# Reading an antibody interface with the mannose-specific EIIAB component

Our starting design is an antibody Fv set against several helices and neighbouring loops of the PTS system mannose-specific EIIAB component from Eubacteriales.

Target: MIGVLITGHGSFATGMMSASKLIVGPRENYLGVDFLESDNVDTLSHKLRQAMESLGDQILVLVDLAGGSPFKTAVTLKNEFSNKKIEVVSGLNLPMLTSVLLGEKETMEEYVQDAMEMGAVGIKQFKKKPKPQPAAAEDGI

Starting design: VH: QVQLVQSGAEVKKPGASVKVSCKASGYNFRFYPMHWVRQAPGQGLEWMGYIFALFLAEKYNEKFKGKATMTSDTSASTAYMELSSLRSDDTAVYYCARLSKRRNDFAYWGQGTTVTVSS VL: DIVMTQSPSTLSASVGDRVTITCKASQSISKKLAWYQQKPGKAPKLLISDASSLQSGVPSRFSGSGSGTEFTLTISSLQPDDFATYFCQQANVSSATFGQGTKLEIK

Predicted structure:
Amino acid sequence: MIGVLITGHGSFATGMMSASKLIVGPRENYLGVDFLESDNVDTLSHKLRQAMESLGDQILVLVDLAGGSPFKTAVTLKNEFSNKKIEVVSGLNLPMLTSVLLGEKETMEEYVQDAMEMGAVGIKQFKKKPKPQPAAAEDGI
Amino acid sequence: QVQLVQSGAEVKKPGASVKVSCKASGYNFRFYPMHWVRQAPGQGLEWMGYIFALFLAEKYNEKFKGKATMTSDTSASTAYMELSSLRSDDTAVYYCARLSKRRNDFAYWGQGTTVTVSS
Amino acid sequence: DIVMTQSPSTLSASVGDRVTITCKASQSISKKLAWYQQKPGKAPKLLISDASSLQSGVPSRFSGSGSGTEFTLTISSLQPDDFATYFCQQANVSSATFGQGTKLEIK
């Protein structure tokens, strides 16, 4: 079972974990690390290292923003752990997260592909529809 | 055990619309996208797209954008696919299908719904 | 899009024959290929996943091989129940594409 690690600014990681538990229930091998106002890069790095050490040899790291401290720190730690397969994906949203948590892919590359697809597909703009429900009106009276 | 049961055959005139249903059982409907696959008479299989009920997210094969509309009713564990502005070349069997748990192949198929468009 | 090309389009054979159906992908799909059997008026039935993994309940006379861009389905000794149409499918991405099909007919 692949390890899943969320990190981001403020309560992003714990907030996303709270939401995912409500939607798809609990999941094993799954941790979140917040970058709080009281943190700096060194304390964040320490928390992320501890999480990675507990998540096994294959870890998908899901991050709020590319180029922020959580993202950069995760990438630095990926390079530090030569004995682990760590991949880092940014722009985490609930479709990406829940798809990864529900998934039973065989490889890290498949998990990354799934995360990228579902994150994108899950972004929708509400748009007016010409004729949204003609069959329901006809059948349901 | 996973089952997909589709609505019955439809005969329509050009310009009409049709809505095909696919009722799922034996798994948590909202956690798996429902795919739609078309097979014209004597032809191969064409992937049309999917709807992921959990997020109301859809992905369409570009060929079917504007032709097909995929929706779902999670409380009824039912996916729908509507075809608009029917033409004779929309005559086909339409399948709902669900992916295998770990792969992008289809372990589960509905029985198919024949849509015939004739003047 | 990944184009899948099957050959032959039609194959005539007798009970007991060994038959081979070929599927080519327009780009590498590693081992992400599925094979389906379809009988008239029925939905496709998944036979083989990941190029060579037989699905539960599929007779051992069916086998698959290949990787990258070329794949084969082999039936080692045809039975009457095997006369059907066979499709390959790239399972590399969720937007599936299928081969045109191979109709296996009794000679």

Every structure and change in binding here is computed, not measured. Numbering runs sequentially along each chain. Binder residues are marked VH or VL, and unmarked residues belong to the target.

VH F31 rests against V24 and L102, while VH F52, F55 and A57 cover a largely nonpolar surface that includes P95, M118 and V121. Salt bridges join VH E58 to K124, VH K59 to E117, VH K101 and R102 to E104, and VL K32 to E110. Each mutant is built on, and compared with, the best design so far, which we call the working design.

## 1. VH 31, 57 and 102

Q: Is predicted binding impaired by VH F31->M, A57->E and R102->H?

A: Yes, severely. The original residues supply a ring against V24 and L102, a methyl against V121 and a salt bridge to E104. The mutant cannot be placed reliably, so we can only infer that losing the ring, putting an acid beside a valine or giving up the positive charge is costly.

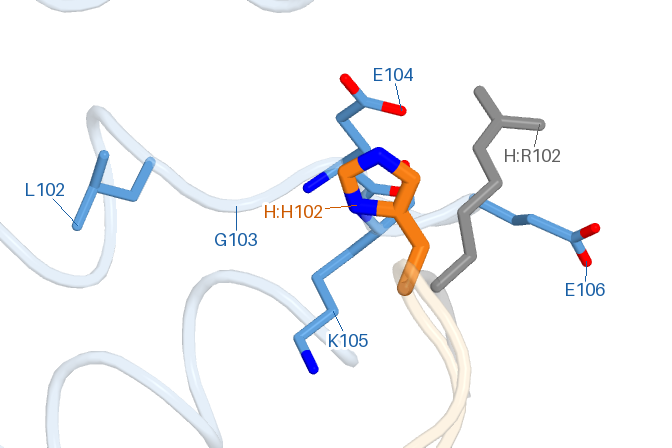
VH R102->H, overlaid on the earlier pose near E104, K105 and E106, with the old side chain gray, the new one orange and target residues blue. Each close-up shows one of several predicted models, with close polar atoms joined by dashes; the description keeps to bonds found in a majority of the models.

## 2. VH 30 and 31, VL 93

Q: Are VH R30->P, VH F31->P and VL V93->E predicted to strengthen or weaken binding?

A: To weaken it greatly. VH R30 and VL V93 only graze I23 and Q113, respectively, but the VH F31 ring is removed again. Consecutive prolines may also distort CDR-H1, though there is no trustworthy pose to check.

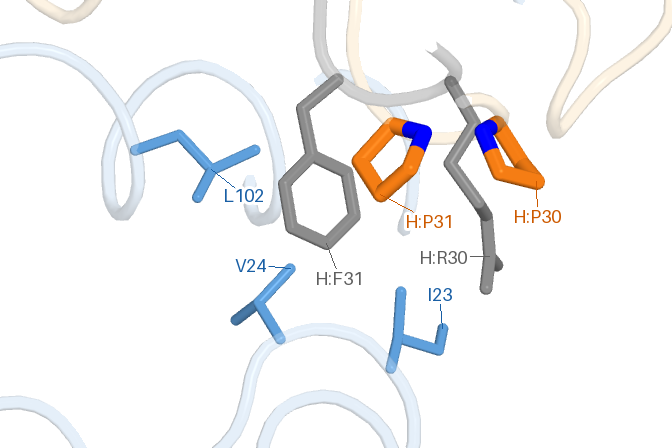
VH R30->P and F31->P beside I23, V24 and L102.

## 3. VH 50 and 104, VL 50

Q: Would you expect VH Y50->F, VH N104->R and VL D50->K to help the binder engage?

A: Yes, they are predicted to help, and this becomes the working design. VL D50 sits uncomfortably near another acid, E106, and lysine turns that pairing into a salt bridge. VH F50 trades a hydrogen bond to E117 for packing against M118 and V121. VH R104 pairs with D114, despite lying near the positive K105 that the asparagine brushes. VH F55 also gains contact with M118. Better charge matching plausibly contributes, but no mutation is isolated.

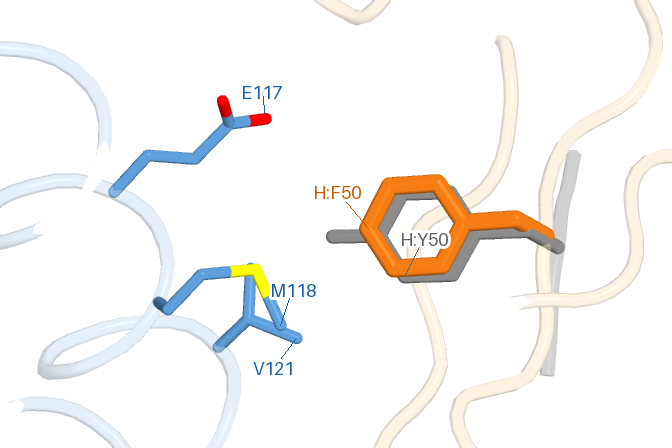
VH Y50->F with E117, M118 and V121.

## 4. VH 50 and 55, VL 50

Q: Suppose we try VH F50->Y, VH F55->D and VL K50->D. Is it worth it?

A: Probably not; binding is predicted to fall sharply. Two mutations are reversions, one removing the lysine that pairs with E106. The third puts a carboxylate where VH F55 lies against P95, M118 and G122. Burying a charge there is probably expensive, although no dependable pose emerges.

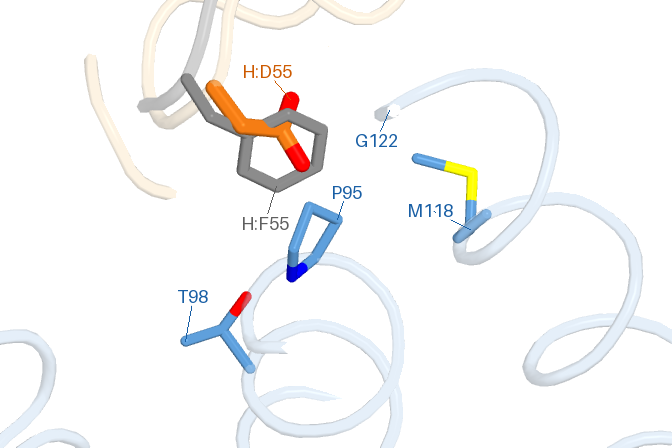
VH F55->D among P95, T98, M118 and G122.

## 5. VH 57, VL 92 and 93

Q: Is binding impaired by VH A57->F with VL N92->T and V93->Q?

A: Yes, it is predicted to suffer. Both VL positions lose their light touch on Q113. VH F57 still meets V121, but the binder shifts: VH F55 reaches S99, VH F50 leaves M118 and V121, and VH F52 leaves M118. The new ring may be too bulky for the earlier fit.

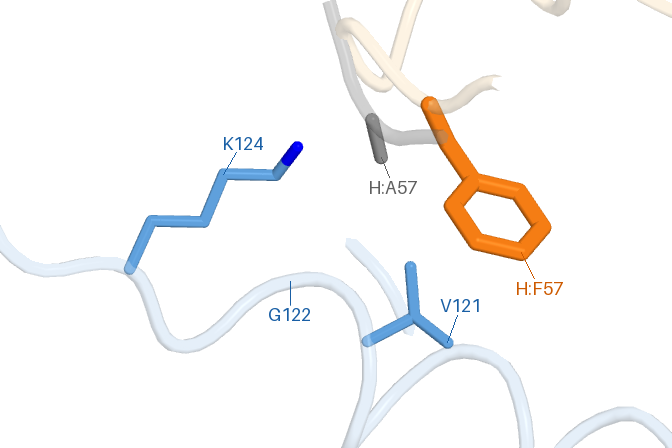
VH A57->F near V121, G122 and K124.

## 6. VH 56 and 102, VL 92

Q: Is the mutant with VH L56->D, VH R102->K and VL N92->K predicted to bind more strongly or more weakly?

A: Much more strongly, and all three mutations enter the working design. The contacts do not explain this prediction. Before and after, VH 56 makes a backbone hydrogen bond with K124, VH 102 leans on E104, and VL 92 skims Q113. An acid near K124 may offer longer-range attraction.

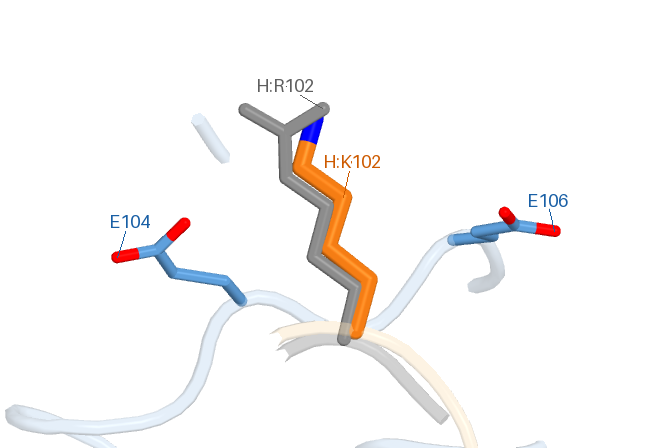
VH R102->K beside E104 and E106.

## 7. VH 58, 103 and 104

Q: Would you expect VH E58->V, R103->S and R104->T to aid engagement?

A: No, they are predicted to hinder it badly. VH E58 loses its salt bridge to K124, VH R104 its bridge to D114, and VH R103 its faint contact with E106. None of the neutral replacements holds a steady contact. Lost charge pairing is a likely cause, but we cannot apportion it.

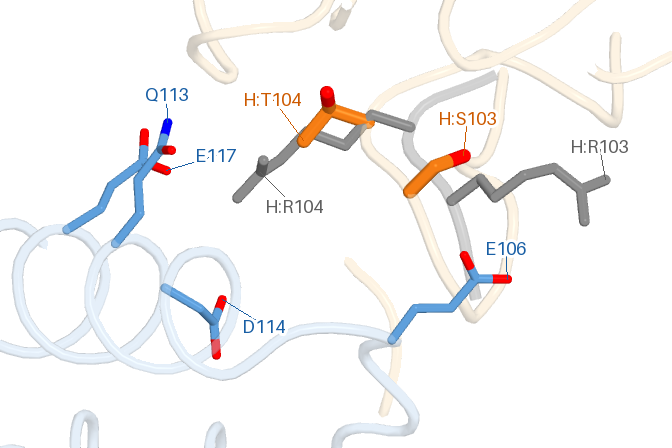
VH R103->S and R104->T with E106, Q113, D114 and E117.

## 8. VH 50

Q: What about VH F50->Y alone? Is it worth it?

A: Not for binding; little change is expected, so phenylalanine stays. Tyrosine keeps the M118 contact and adds a hydrogen bond to E117, which perhaps only repays the cost of taking its hydroxyl out of water. This suggests that the gain in mutant 3 owes more to the other two mutations.

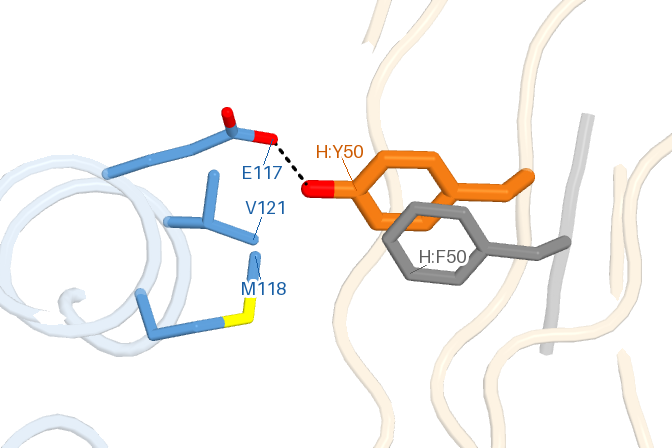
VH F50->Y with E117, M118 and V121.

## 9. VH 57 and 104, VL 94

Q: Is modelled binding impaired by VH A57->L, VH R104->K and VL S94->Y?

A: Yes, it is impaired. VH L57 reaches beyond V121 to P95, G122 and K124, and VH K104 keeps the D114 bridge. VL Y94 replaces serine's hydrogen bond to E117 with a backbone one and spreads over D114, E117 and M118. Yet VH K59 loses its bridge to E117, and VH F55 exchanges M118 for L94. The larger side chains seem to gain contacts at their neighbours' expense.

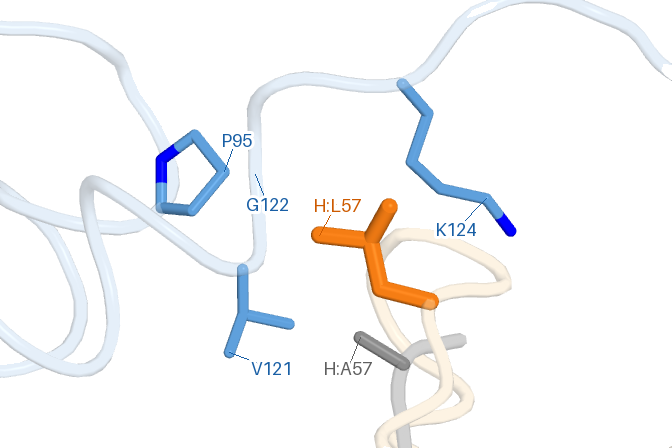
VH A57->L among P95, V121, G122 and K124.

## 10. VH 50, 55 and 56

Q: Should VH F50->Y, F55->N and D56->E strengthen or weaken binding?

A: Neither; predicted binding stays about the same, and the working design stands. VH Y50 swaps M118 packing for a hydrogen bond to E117, and VH E56 keeps the backbone bond to K124. VH N55 only brushes P95, M118 and K124, while VH K59 leaves V121. The contacts do not show why so much packing can be spared. Still, tolerance of asparagine hints that the trouble in mutant 4 lies with its charge changes.

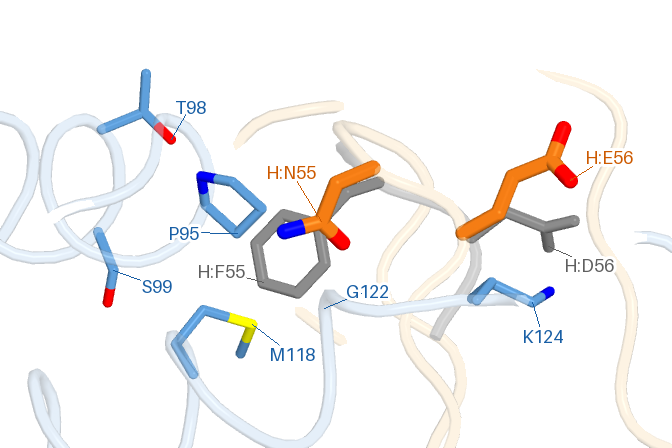
VH F55->N and D56->E near P95, M118, G122 and K124.

## 11. VH 31 and 55, VL 93

Q: Would you expect VH F31->I, VH F55->Y and VL V93->D to help?

A: No, predicted engagement is far poorer. VH I31 keeps L102 but loses V24. VH Y55 leaves M118 and G122 and hydrogen bonds to T98 and the backbone of P95 and S99. VL D93 turns a glancing contact with Q113 into a hydrogen bond. The added polar bonds apparently do not compensate for what is lost.

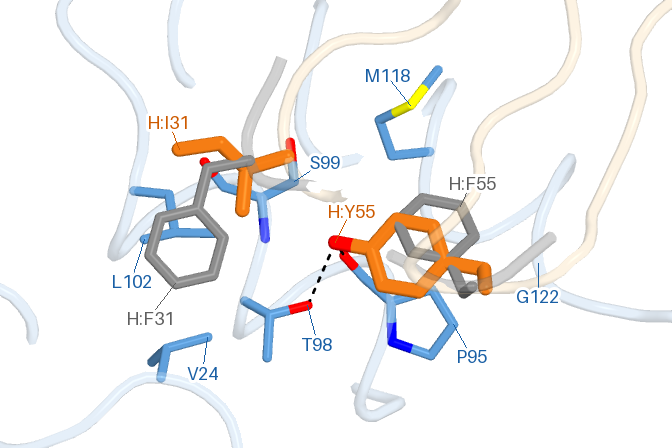
VH F31->I and F55->Y with V24, L102, P95, T98 and S99.

## 12. VH 31, 52 and 104

Q: Consider VH F31->W, F52->L and R104->L. Are they worth making?

A: Not for binding; no real change is expected, and none is kept. VH W31 spans both V24 and L102, as phenylalanine does. VH L52 loosens its hold on M118, and VH L104 gives up the D114 bridge, merely grazing Q113. That bridge looks dispensable here, so its loss alone is unlikely to explain mutant 7.

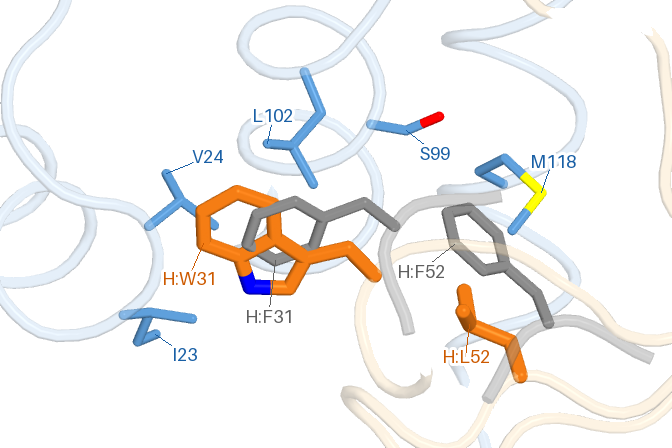
VH F31->W and F52->L near V24, L102 and M118.

## 13. VH 31

Q: Is binding impaired by VH F31->L alone?

A: Yes, the predicted loss is large. Leucine retains L102 but lets go of V24, just as isoleucine does. With this mutation isolated, we can infer that hydrophobicity is not enough: the position seems to need an aromatic ring broad enough to cover both residues. That also fits the mutants carrying methionine, proline and tryptophan.

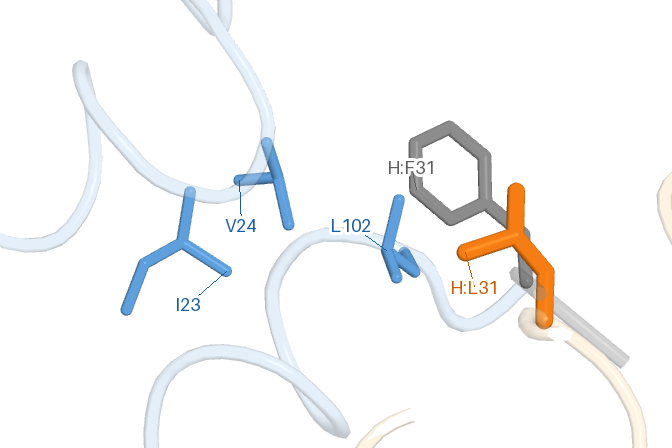
VH F31->L beside I23, V24 and L102.

## 14. VH 57

Q: Is VH A57->G predicted to strengthen or weaken binding?

A: To strengthen it, and glycine joins the working design. Removing the methyl leaves little contact with V121, but VH F55 now settles against that residue. Extra room or backbone freedom may let CDR-H2 seat better, consistent with the poorer results of all three mutants carrying larger residues here.

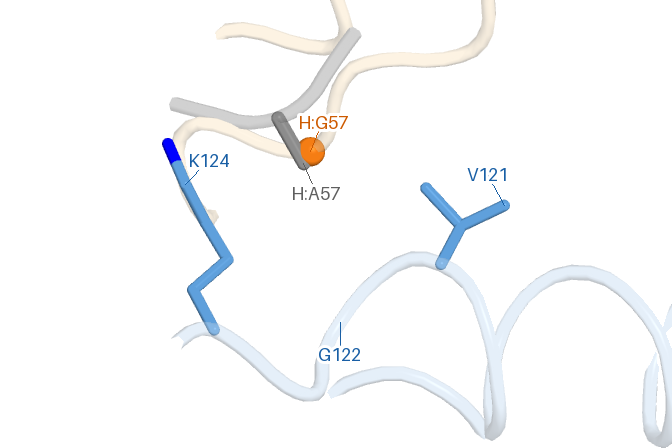
VH A57->G near V121, G122 and K124.

## What the target wants

The best design overall is mutant 14: VH: QVQLVQSGAEVKKPGASVKVSCKASGYNFRFYPMHWVRQAPGQGLEWMGFIFALFDGEKYNEKFKGKATMTSDTSASTAYMELSSLRSDDTAVYYCARLSKKRRDFAYWGQGTTVTVSS VL: DIVMTQSPSTLSASVGDRVTITCKASQSISKKLAWYQQKPGKAPKLLISKASSLQSGVPSRFSGSGSGTEFTLTISSLQPDDFATYFCQQAKVSSATFGQGTKLEIK

It carries VH Y50->F, L56->D, A57->G, R102->K and N104->R, with VL D50->K and N92->K. Its interface is modelled with confidence, and its predicted binding is far better than that of the starting design.

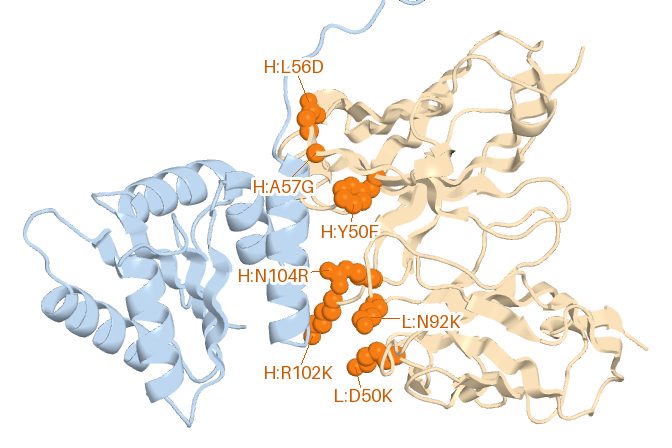
The final complex, with the target pale blue, the binder pale orange and side chains that differ from the start as orange spheres.

The predictions most clearly favor an aromatic ring at VH 31, spanning V24 and L102, and a minimal residue at VH 57, preferably glycine. Rings at VH 50, 52 and 55 cover the surface around M118, with some latitude: tyrosine serves at VH 50, and VH L52 and VH N55 are each tolerated alongside other mutations.

Around that surface they favor complementary charges, although this evidence comes from contacts and grouped mutations. Lysines at VH 59, 101 and 102 and VL 32 and 50 face the target's glutamates, while acids at VH 56 and 58 sit by K124.

They argue against aliphatic residues at VH 31 and, less directly, against bulk at VH 57, an acid at VH 55 or VL 50, and removing several charged contacts at once.